Shaping a nanobody against ribosomal silencing factor RsfS

A tryptophan on a β-strand is the landmark of this site on ribosomal silencing factor RsfS from a Planctomycetota bacterium. Around it lie neighbouring strands, a histidine-bearing loop and a helical patch of leucine and aromatic side chains.

Target sequence: MTRRTPQRSLRSMPARPQALELAQELAQTAYDKKGDQISILDVSDLHSLIECFVLVTARNARHAQVIGEDALAEVKSRAQQPWHLERSDDWICGDFGDVVLHVFSENARSYYDLDHLWADAPKVEWEPSQAPA

Starting nanobody: QVQLVESGGGLVQAEGSLRLSCLVSGDVFIRLIMGWYRQAPGKQREFVARITMFGRTEYADSVRGRFTISKDNSKKTLYLQMGSLQPEDTAVYYCRLGSMGSYWGQGTQVTVSS

Here is the predicted structure of the unmutated complex.
């Protein structure tokens, strides 16, 4: 067994450990709500206010809203600030400080060409946890 | 499907002011980190200012205190208010979507005369 179990530890730069922990928790929350194509992007640089993006694809607008509201509830339960959720029919955006959550429908992903928008961002390896029953 | 249109550049005397605008198409404006970058002749493109979708800002040290980034969600417009301009601020200024993406505007020329 390596020390690199489900949560990957990163060096001092780029992303900070607190941001990575939150991003992985948000990714797990999205996974538990059946989000697809879940990615964690390291978007830190010398002058960035944001360390990570969590990207999630939802089946439709209602599913995106469910994922976003569950993520907001998780952040609120931890008393972490700031937190804010911008809601629309097909693209939900959550500002959780060091981490920004993007939940979008497959249609929004295609329409806005979102894969090219962040194509150059390094991906953080992540795997969902297997919770005990 | 994302389009960025900068405006507001021009020639200005040292110590003068300019306001740059960047109009962004569609609903992406509200949901993306946006910023301004600049490129002077013979130099690499450099970060100037950034604003998150929720209004938090960051500035390069060289412009802090002189420039102000802001946005108007109802007009889908990003702004850069530039004050106390100096000749070294002469550059093409670019509007950008995201932190790591490749979406840029065409740029607007700012020239500061001594």
């Amino acid at each position: 067994m390596t020390r690199r179990t489900p949560q990957r530890s990163l060096r001092s730069m780029p992303a900070r450990p607190q941001a990575l922990e939150l991003a992985q928790e948000l990714a797990q929350t999205a996974y538990d709500k059946k989000g697809d194509q879940i990615s964690i992007l390291d978007v830190s640089d010398l002058h960035s206010l944001i360390e990570c993006f969590v990207l999630v694809t939802a089946r439709n607008a209602r599913h995106a809203q469910v994922i976003g509201e569950d993520a907001l509830a998780e952040v609120k339960s931890r008393a972490q600030q700031p937190w804010h959720l911008e809601r629309s029919d097909d693209w939900i955006c959550g500002d959780f400080g060091d981490v920004v959550l993007h939940v979008f429908s497959e249609n929004a992903r295609s329409y806005y060409d979102l894969d090219h928008l962040w194509a150059d961002a390094p991906k953080v390896e992540w795997e969902p946890s297997q919770a005990p029953a | 499907q994302v389009q960025l249109v900068e405006s507001g550049g021009g020639l200005v005397q040292a110590e003068g002011s300019l306001r740059l605008s960047c109009l962004v198409s569609g609903d992406v404006f509200i949901r993306l980190i946006m910023g301004w970058y600049r490129q002077a002749p013979g130099k690499q493109r450099e970060f100037v200012a950034r604003i998150t979708m929720f209004g938090r800002t960051e500035y390069a040290d060289s412009v802090r205190g002189r420039f102000t980034i802001s946005k108007d969600n109802s007009k889908k417009t990003l702004y850069l208010q530039m004050g106390s301009l100096q000749p070294e601020d002469t550059a093409v200024y670019y509007c950008r979507l995201g932190s790591m993406g490749s979406y840029w505007g065409q740029g607007t020329q700012v020239t500061v005369s001594s």

Numbering runs sequentially along each chain and follows no antibody scheme. All structures and effects described here were computed, and none was confirmed by experiment. Each mutant was made from, and compared with, the best design so far, called the current lead. Substitutions always refer to the nanobody.

The first mutant, F54K, replaced a CDR2 phenylalanine that rested on the target's His84, Cys93, Gly94 and Asp95. It was predicted to impair binding severely, and no reliable complex emerged. A charged amine may be costly to bury against these strands, even with an aspartate nearby.

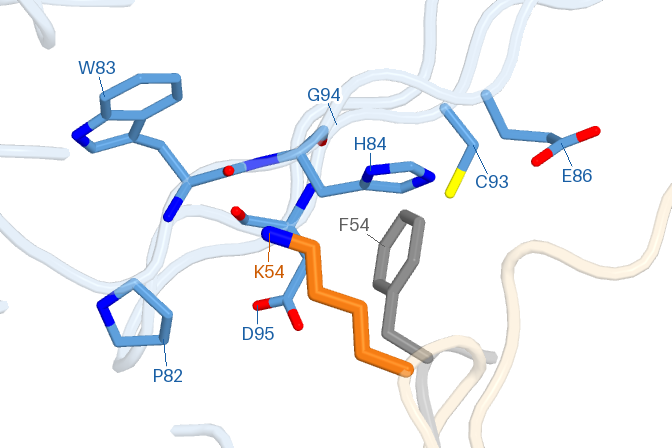
F54K overlaid on the lead's pose near His84, Cys93 and Asp95, with the old side chain gray, the new one orange and target residues blue. Here and below, any dashes link polar atoms that lie close in one sampled model; the discussion ignores those that don't recur across predictions.

R56Y+Y103W changed a CDR2 arginine, which formed a salt bridge with the target's Asp95 and hydrogen-bonded to the Gly97 backbone, and a CDR3 tyrosine that grazed the target's Tyr112, Asp113 and Leu117. The pair was predicted to impair binding greatly, leaving the pose uncertain. Tyrosine cannot form that salt bridge, though either substitution could have been responsible.

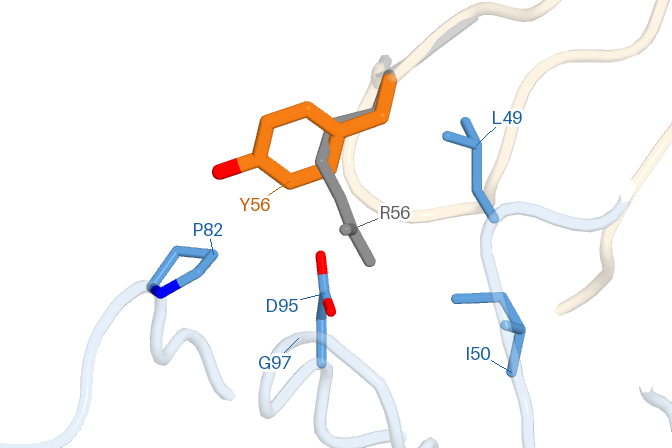
R56Y overlaid on the lead's pose near Leu49, Asp95 and Gly97.

In CDR1, R31S shortened an arginine that hydrogen-bonded to the target's Ser88 and Trp91 backbone while lying against Trp91 and Cys93. Binding was predicted to be impaired, and the mutant could not be placed with confidence. Serine was probably too short to cover this surface.

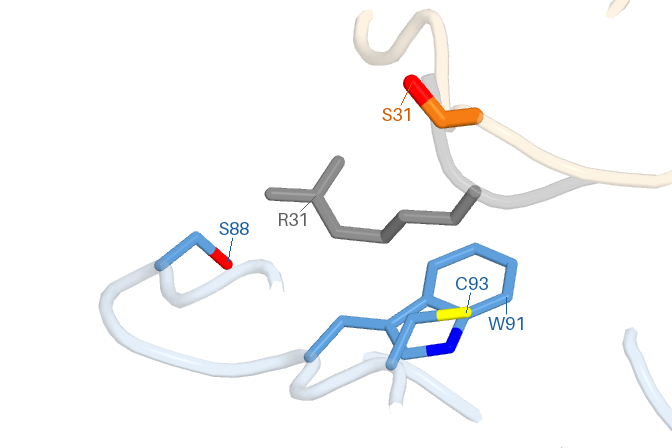
R31S overlaid on the lead's pose near Ser88, Trp91 and Cys93.

R56K put another positive side chain in place of the arginine that engaged the target's Asp95 and Gly97. This was predicted to impair binding sharply, with no dependable pose. Charge alone seemed insufficient: arginine's broad guanidinium group can bridge a carboxylate and a backbone carbonyl more readily than lysine's single amine.

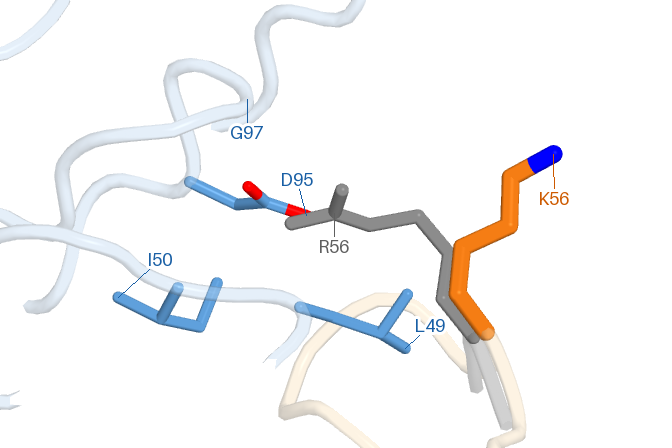
R56K overlaid on the lead's pose near Asp95 and Gly97.

S102P altered a CDR3 serine that only brushed the target's His116 and Leu117. It was predicted to improve binding and became the current lead. The proline settled against His116, the nanobody's Met100 reached the target's Trp118, and its Arg56 gained a hydrogen bond to the target's Leu49 backbone, although its Arg31 left Cys93. Proline restricts backbone rotation and may have held the loop in a suitable shape.

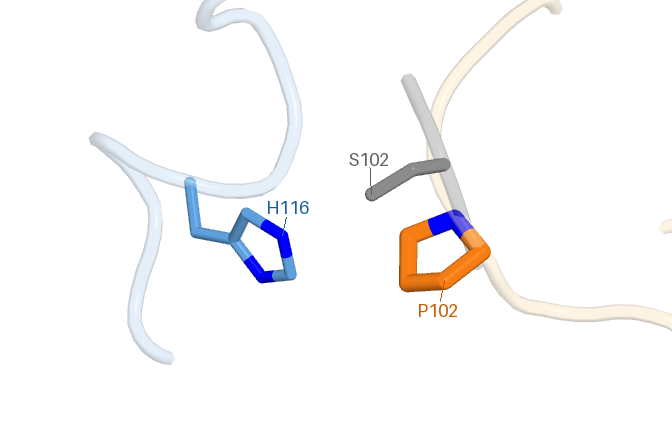
S102P beside the target's His116.

Next door, G101D added a side chain to a glycine in faint contact with the target's Leu117. The substitution was predicted to impair binding heavily and gave no trustworthy complex. The loop may need glycine's small size or backbone freedom, and a carboxylate could also be repelled by the target's Asp113.

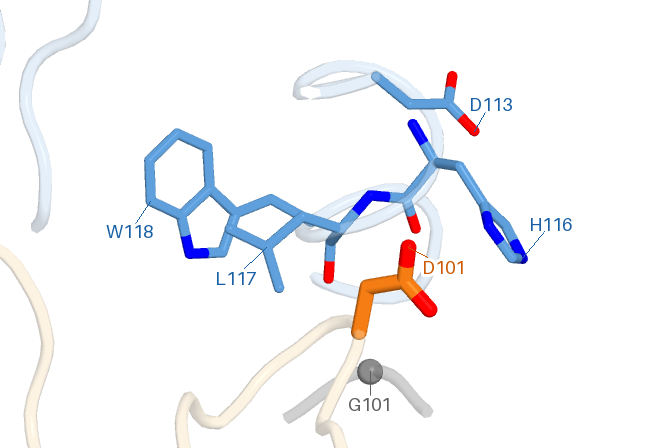
G101D overlaid on the lead's pose near Asp113, His116 and Leu117.

D27T replaced a CDR1 aspartate that scarcely met the target's Tyr112. It was predicted to impair binding. Threonine did hydrogen-bond to Tyr112, and the nanobody's Arg31 returned to Cys93, but its Met53 lost Cys93 and its Arg56 lost the Leu49 bond. The local gain apparently failed to offset the changes in CDR2.

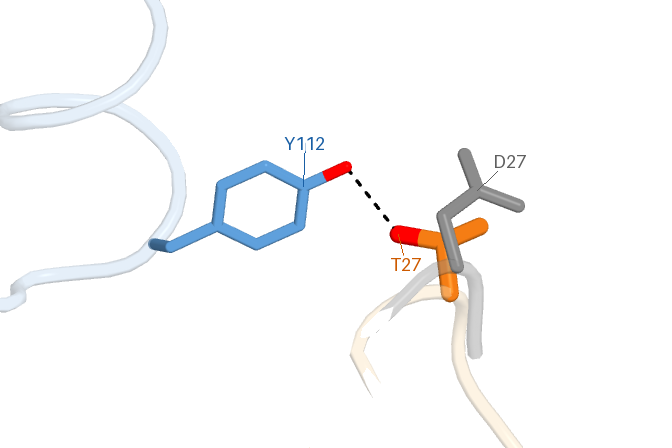
D27T beside the target's Tyr112.

I33E+T57D introduced acids at a CDR1 isoleucine nestled against the target's His47 and Ile50 and at a CDR2 threonine on the fringe of the target's Leu49. Together they were predicted to impair binding severely, and the pose was unresolved. Burying charge against this largely nonpolar loop is a plausible cause, but the two effects were not separated.

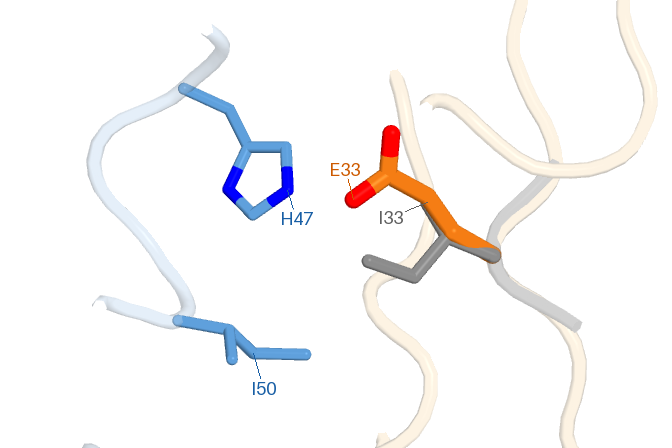
I33E overlaid on the lead's pose near His47 and Ile50.

G101S+Y103G changed two CDR3 neighbours of the target's Leu117, the glycine touching it lightly and the tyrosine lying against it. Binding was predicted to be greatly impaired, with no convincing arrangement of the chains. Crowding at 101, loss of the ring at 103, or both could account for this.

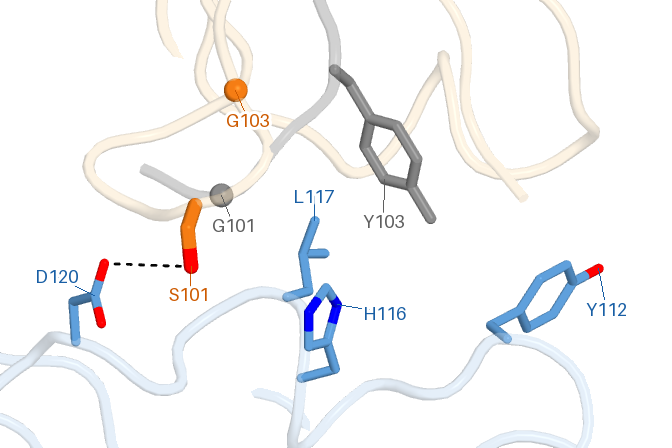
G101S+Y103G near the target's Tyr112, His116 and Leu117.

P102V exchanged the proline on the target's His116 for another small hydrophobic residue. It was predicted to impair binding. Valine kept the His116 contact, but the nanobody's Arg56 lost its Leu49 bond, suggesting that proline contributed backbone shape as well as nonpolar surface.

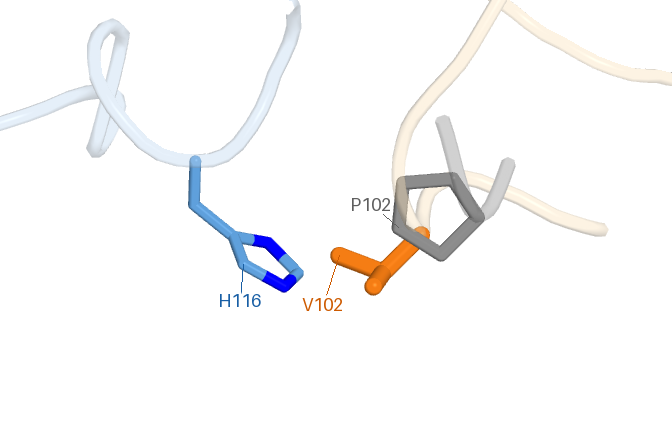
P102V beside the target's His116.

R31L+F54W replaced the arginine on the target's Ser88 and Trp91 and the phenylalanine on its His84 and Cys93 to Asp95. The combination was predicted to impair binding markedly and yielded no reliable pose. Tryptophan may have been too bulky, or branched leucine a poor fit along the strand.

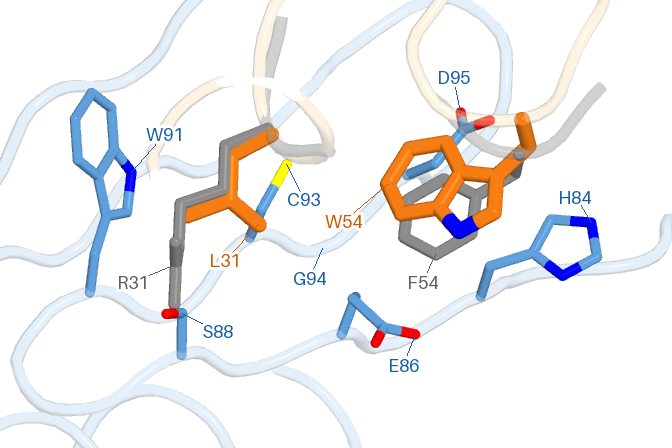
R31L+F54W near the target's His84, Ser88, Trp91 and Asp95.

I33G removed the side chain that leaned on the target's His47 and Ile50. Binding was predicted to be impaired. Glycine made no lasting contact with the target, so the isoleucine had probably been filling useful space.

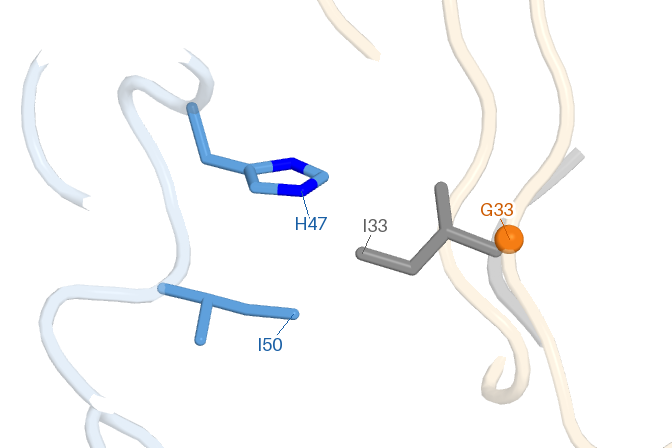
I33G near the target's His47 and Ile50.

L32F+P102S enlarged a CDR1 leucine seated among the target's Trp91, Leu117 and Trp118, and reverted the proline on His116. This was predicted to impair binding strongly, and no credible complex formed. Serine had already proved less favorable at 102, and phenylalanine may also have overfilled the hydrophobic pocket.

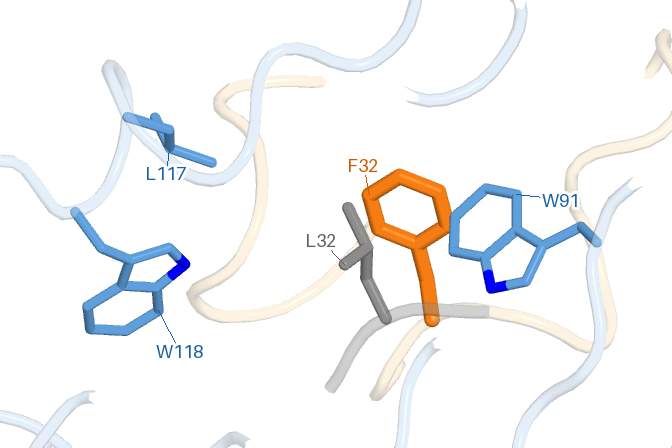
L32F near the target's Trp91, Leu117 and Trp118.

S99Y replaced a CDR3 serine hydrogen-bonded to the target's His47. It was predicted to impair binding. Tyrosine reached the target's Val43 and Leu46 and bonded to the Val43 backbone, but the nanobody's Ile33 and Arg50 both lost His47, and its Arg56 lost the Leu49 bond. Despite gains elsewhere, the large ring seemed to unsettle the grip on this loop.

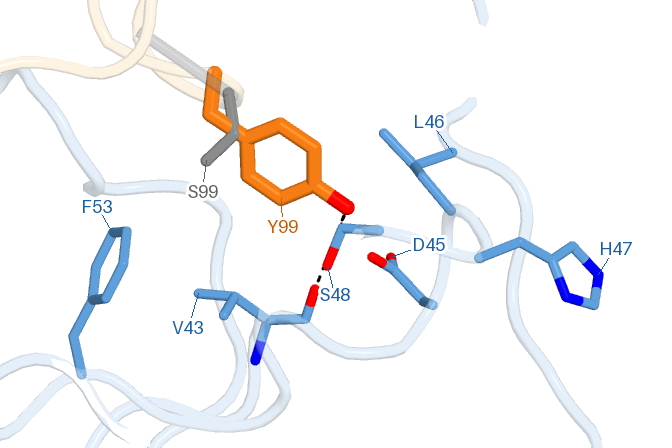
S99Y near the target's Val43, Leu46 and His47.

R50L shortened a CDR2 arginine that lay against the target's His47. This too was predicted to impair binding. Leucine hardly reached His47 or Leu49, the nanobody's Ile33 and Ser99 lost their hold on His47, and the Arg56 bond to Leu49 disappeared. Arginine's length probably supported several contacts at once.

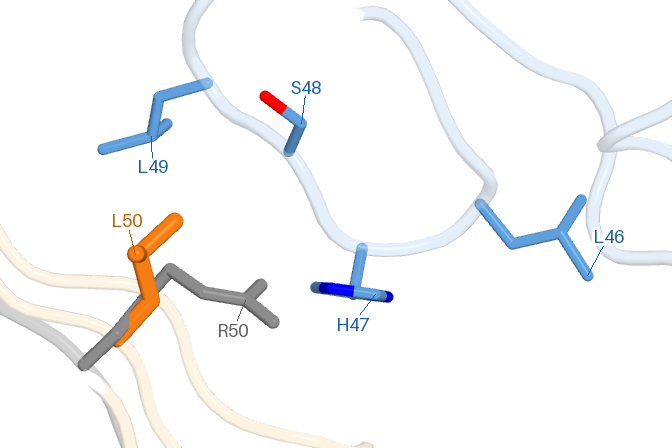
R50L near the target's His47 and Leu49.

R31M+F54A changed the arginine bonded to the target's Ser88 and Trp91 and the phenylalanine covering its His84 and Cys93 to Asp95. The pair was predicted to improve binding and joined Pro102 in the current lead. Methionine spread across the target's Glu86, Ser88, Trp91, Ile92 and Cys93. Alanine still touched His84, and its backbone hydrogen-bonded to Asp95, as did the nanobody's Thr52. The nanobody's Asp27 bonded to Ser88, though it also neared the like-charged Asp89, and its Ile33 lost His47. A flexible nonpolar chain at 31 and less bulk at 54 may have allowed a closer fit, but neither was tested alone.

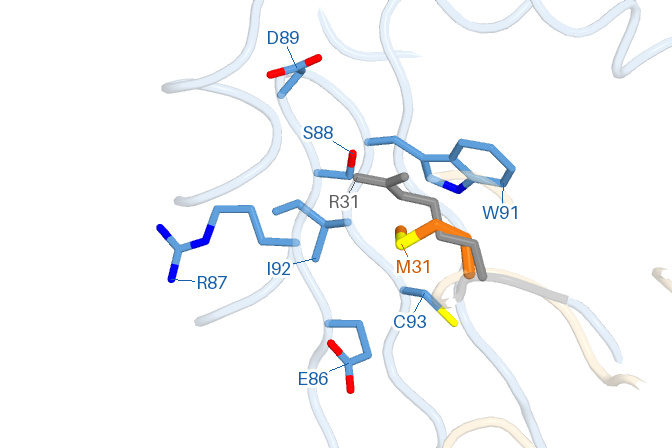
R31M near the target's Glu86, Ser88, Trp91 and Cys93.

I30V+M31F trimmed a CDR1 isoleucine at the edge of the target's Glu86 and Arg87 and replaced the methionine spanning Glu86 to Cys93. Binding was predicted to be impaired. Valine met Glu86, and phenylalanine covered similar ground, gaining Arg87 but missing Ile92. The nanobody's Asp27 and Thr52 lost their new hydrogen bonds, perhaps because the rigid ring shifted the fit, although valine may have contributed.

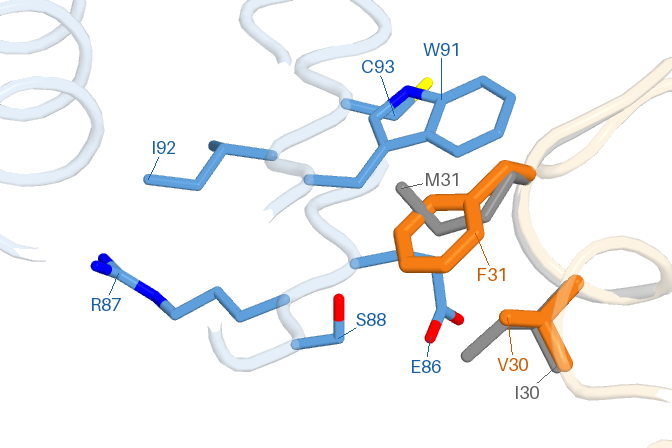
I30V+M31F near the target's Glu86, Arg87, Trp91 and Ile92.

L32I+T52F altered the leucine among the target's Trp91, Leu117 and Trp118 and the CDR2 threonine that touched Leu49 and Ile50 and bonded to Asp95. The mutant was predicted to impair binding severely and had no well-defined pose. Phenylalanine lacks threonine's hydroxyl, and isoleucine branches closer to the backbone than leucine, so either could have spoiled the fit.

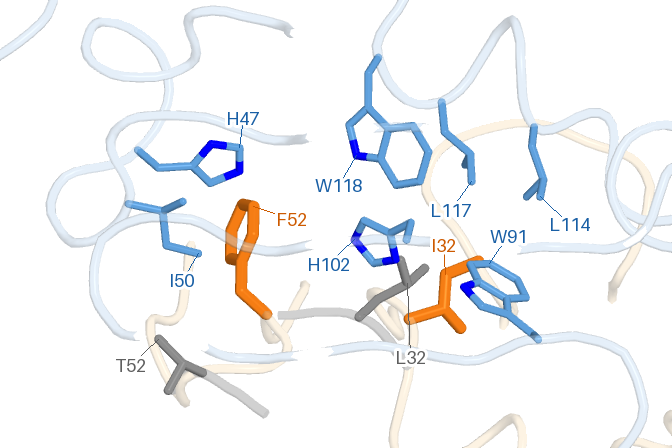
L32I+T52F near the target's Ile50, Trp91, Leu117 and Trp118.

The best design overall carried R31M+F54A+S102P. It was predicted to improve binding greatly over the starting nanobody, although its modelled interface was only moderately confident.

Final nanobody: QVQLVESGGGLVQAEGSLRLSCLVSGDVFIMLIMGWYRQAPGKQREFVARITMAGRTEYADSVRGRFTISKDNSKKTLYLQMGSLQPEDTAVYYCRLGSMGPYWGQGTQVTVSS

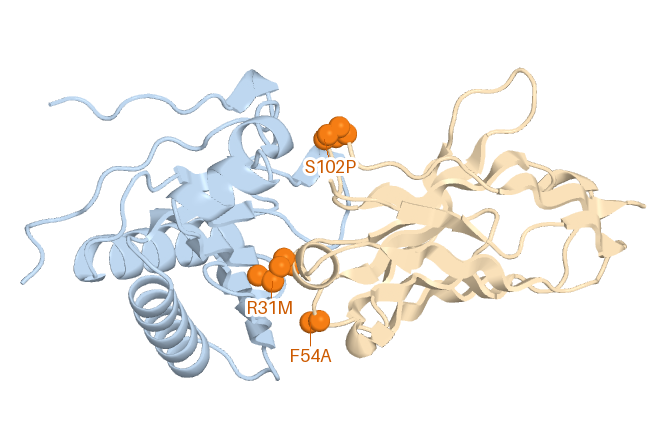
The final complex, with the target pale blue, the nanobody pale orange and side chains that differ from the start as orange spheres.

The predictions favor a binder that covers the target's Trp91, Leu117 and Trp118 with nonpolar side chains, here methionine at nanobody position 31 and leucine at 32. At the target's Asp95 they favor arginine at 56, supported by threonine at 52 and the backbone around a small residue at 54, although alanine there was seen only with Met31. The target's His47 loop was best served by the nanobody's Ile33, long Arg50 and small Ser99, and the helix at His116 by its Gly101 and Pro102.

The predictions argue against lysine at 54 or 56, aspartate at 101, a large ring at 99, and much shorter side chains at 31, 33 or 50. Added bulk at 32, 52 or 54 is also suspect, though it was tried only in pairs. A new contact was favored only when the rest of the interface stayed well seated.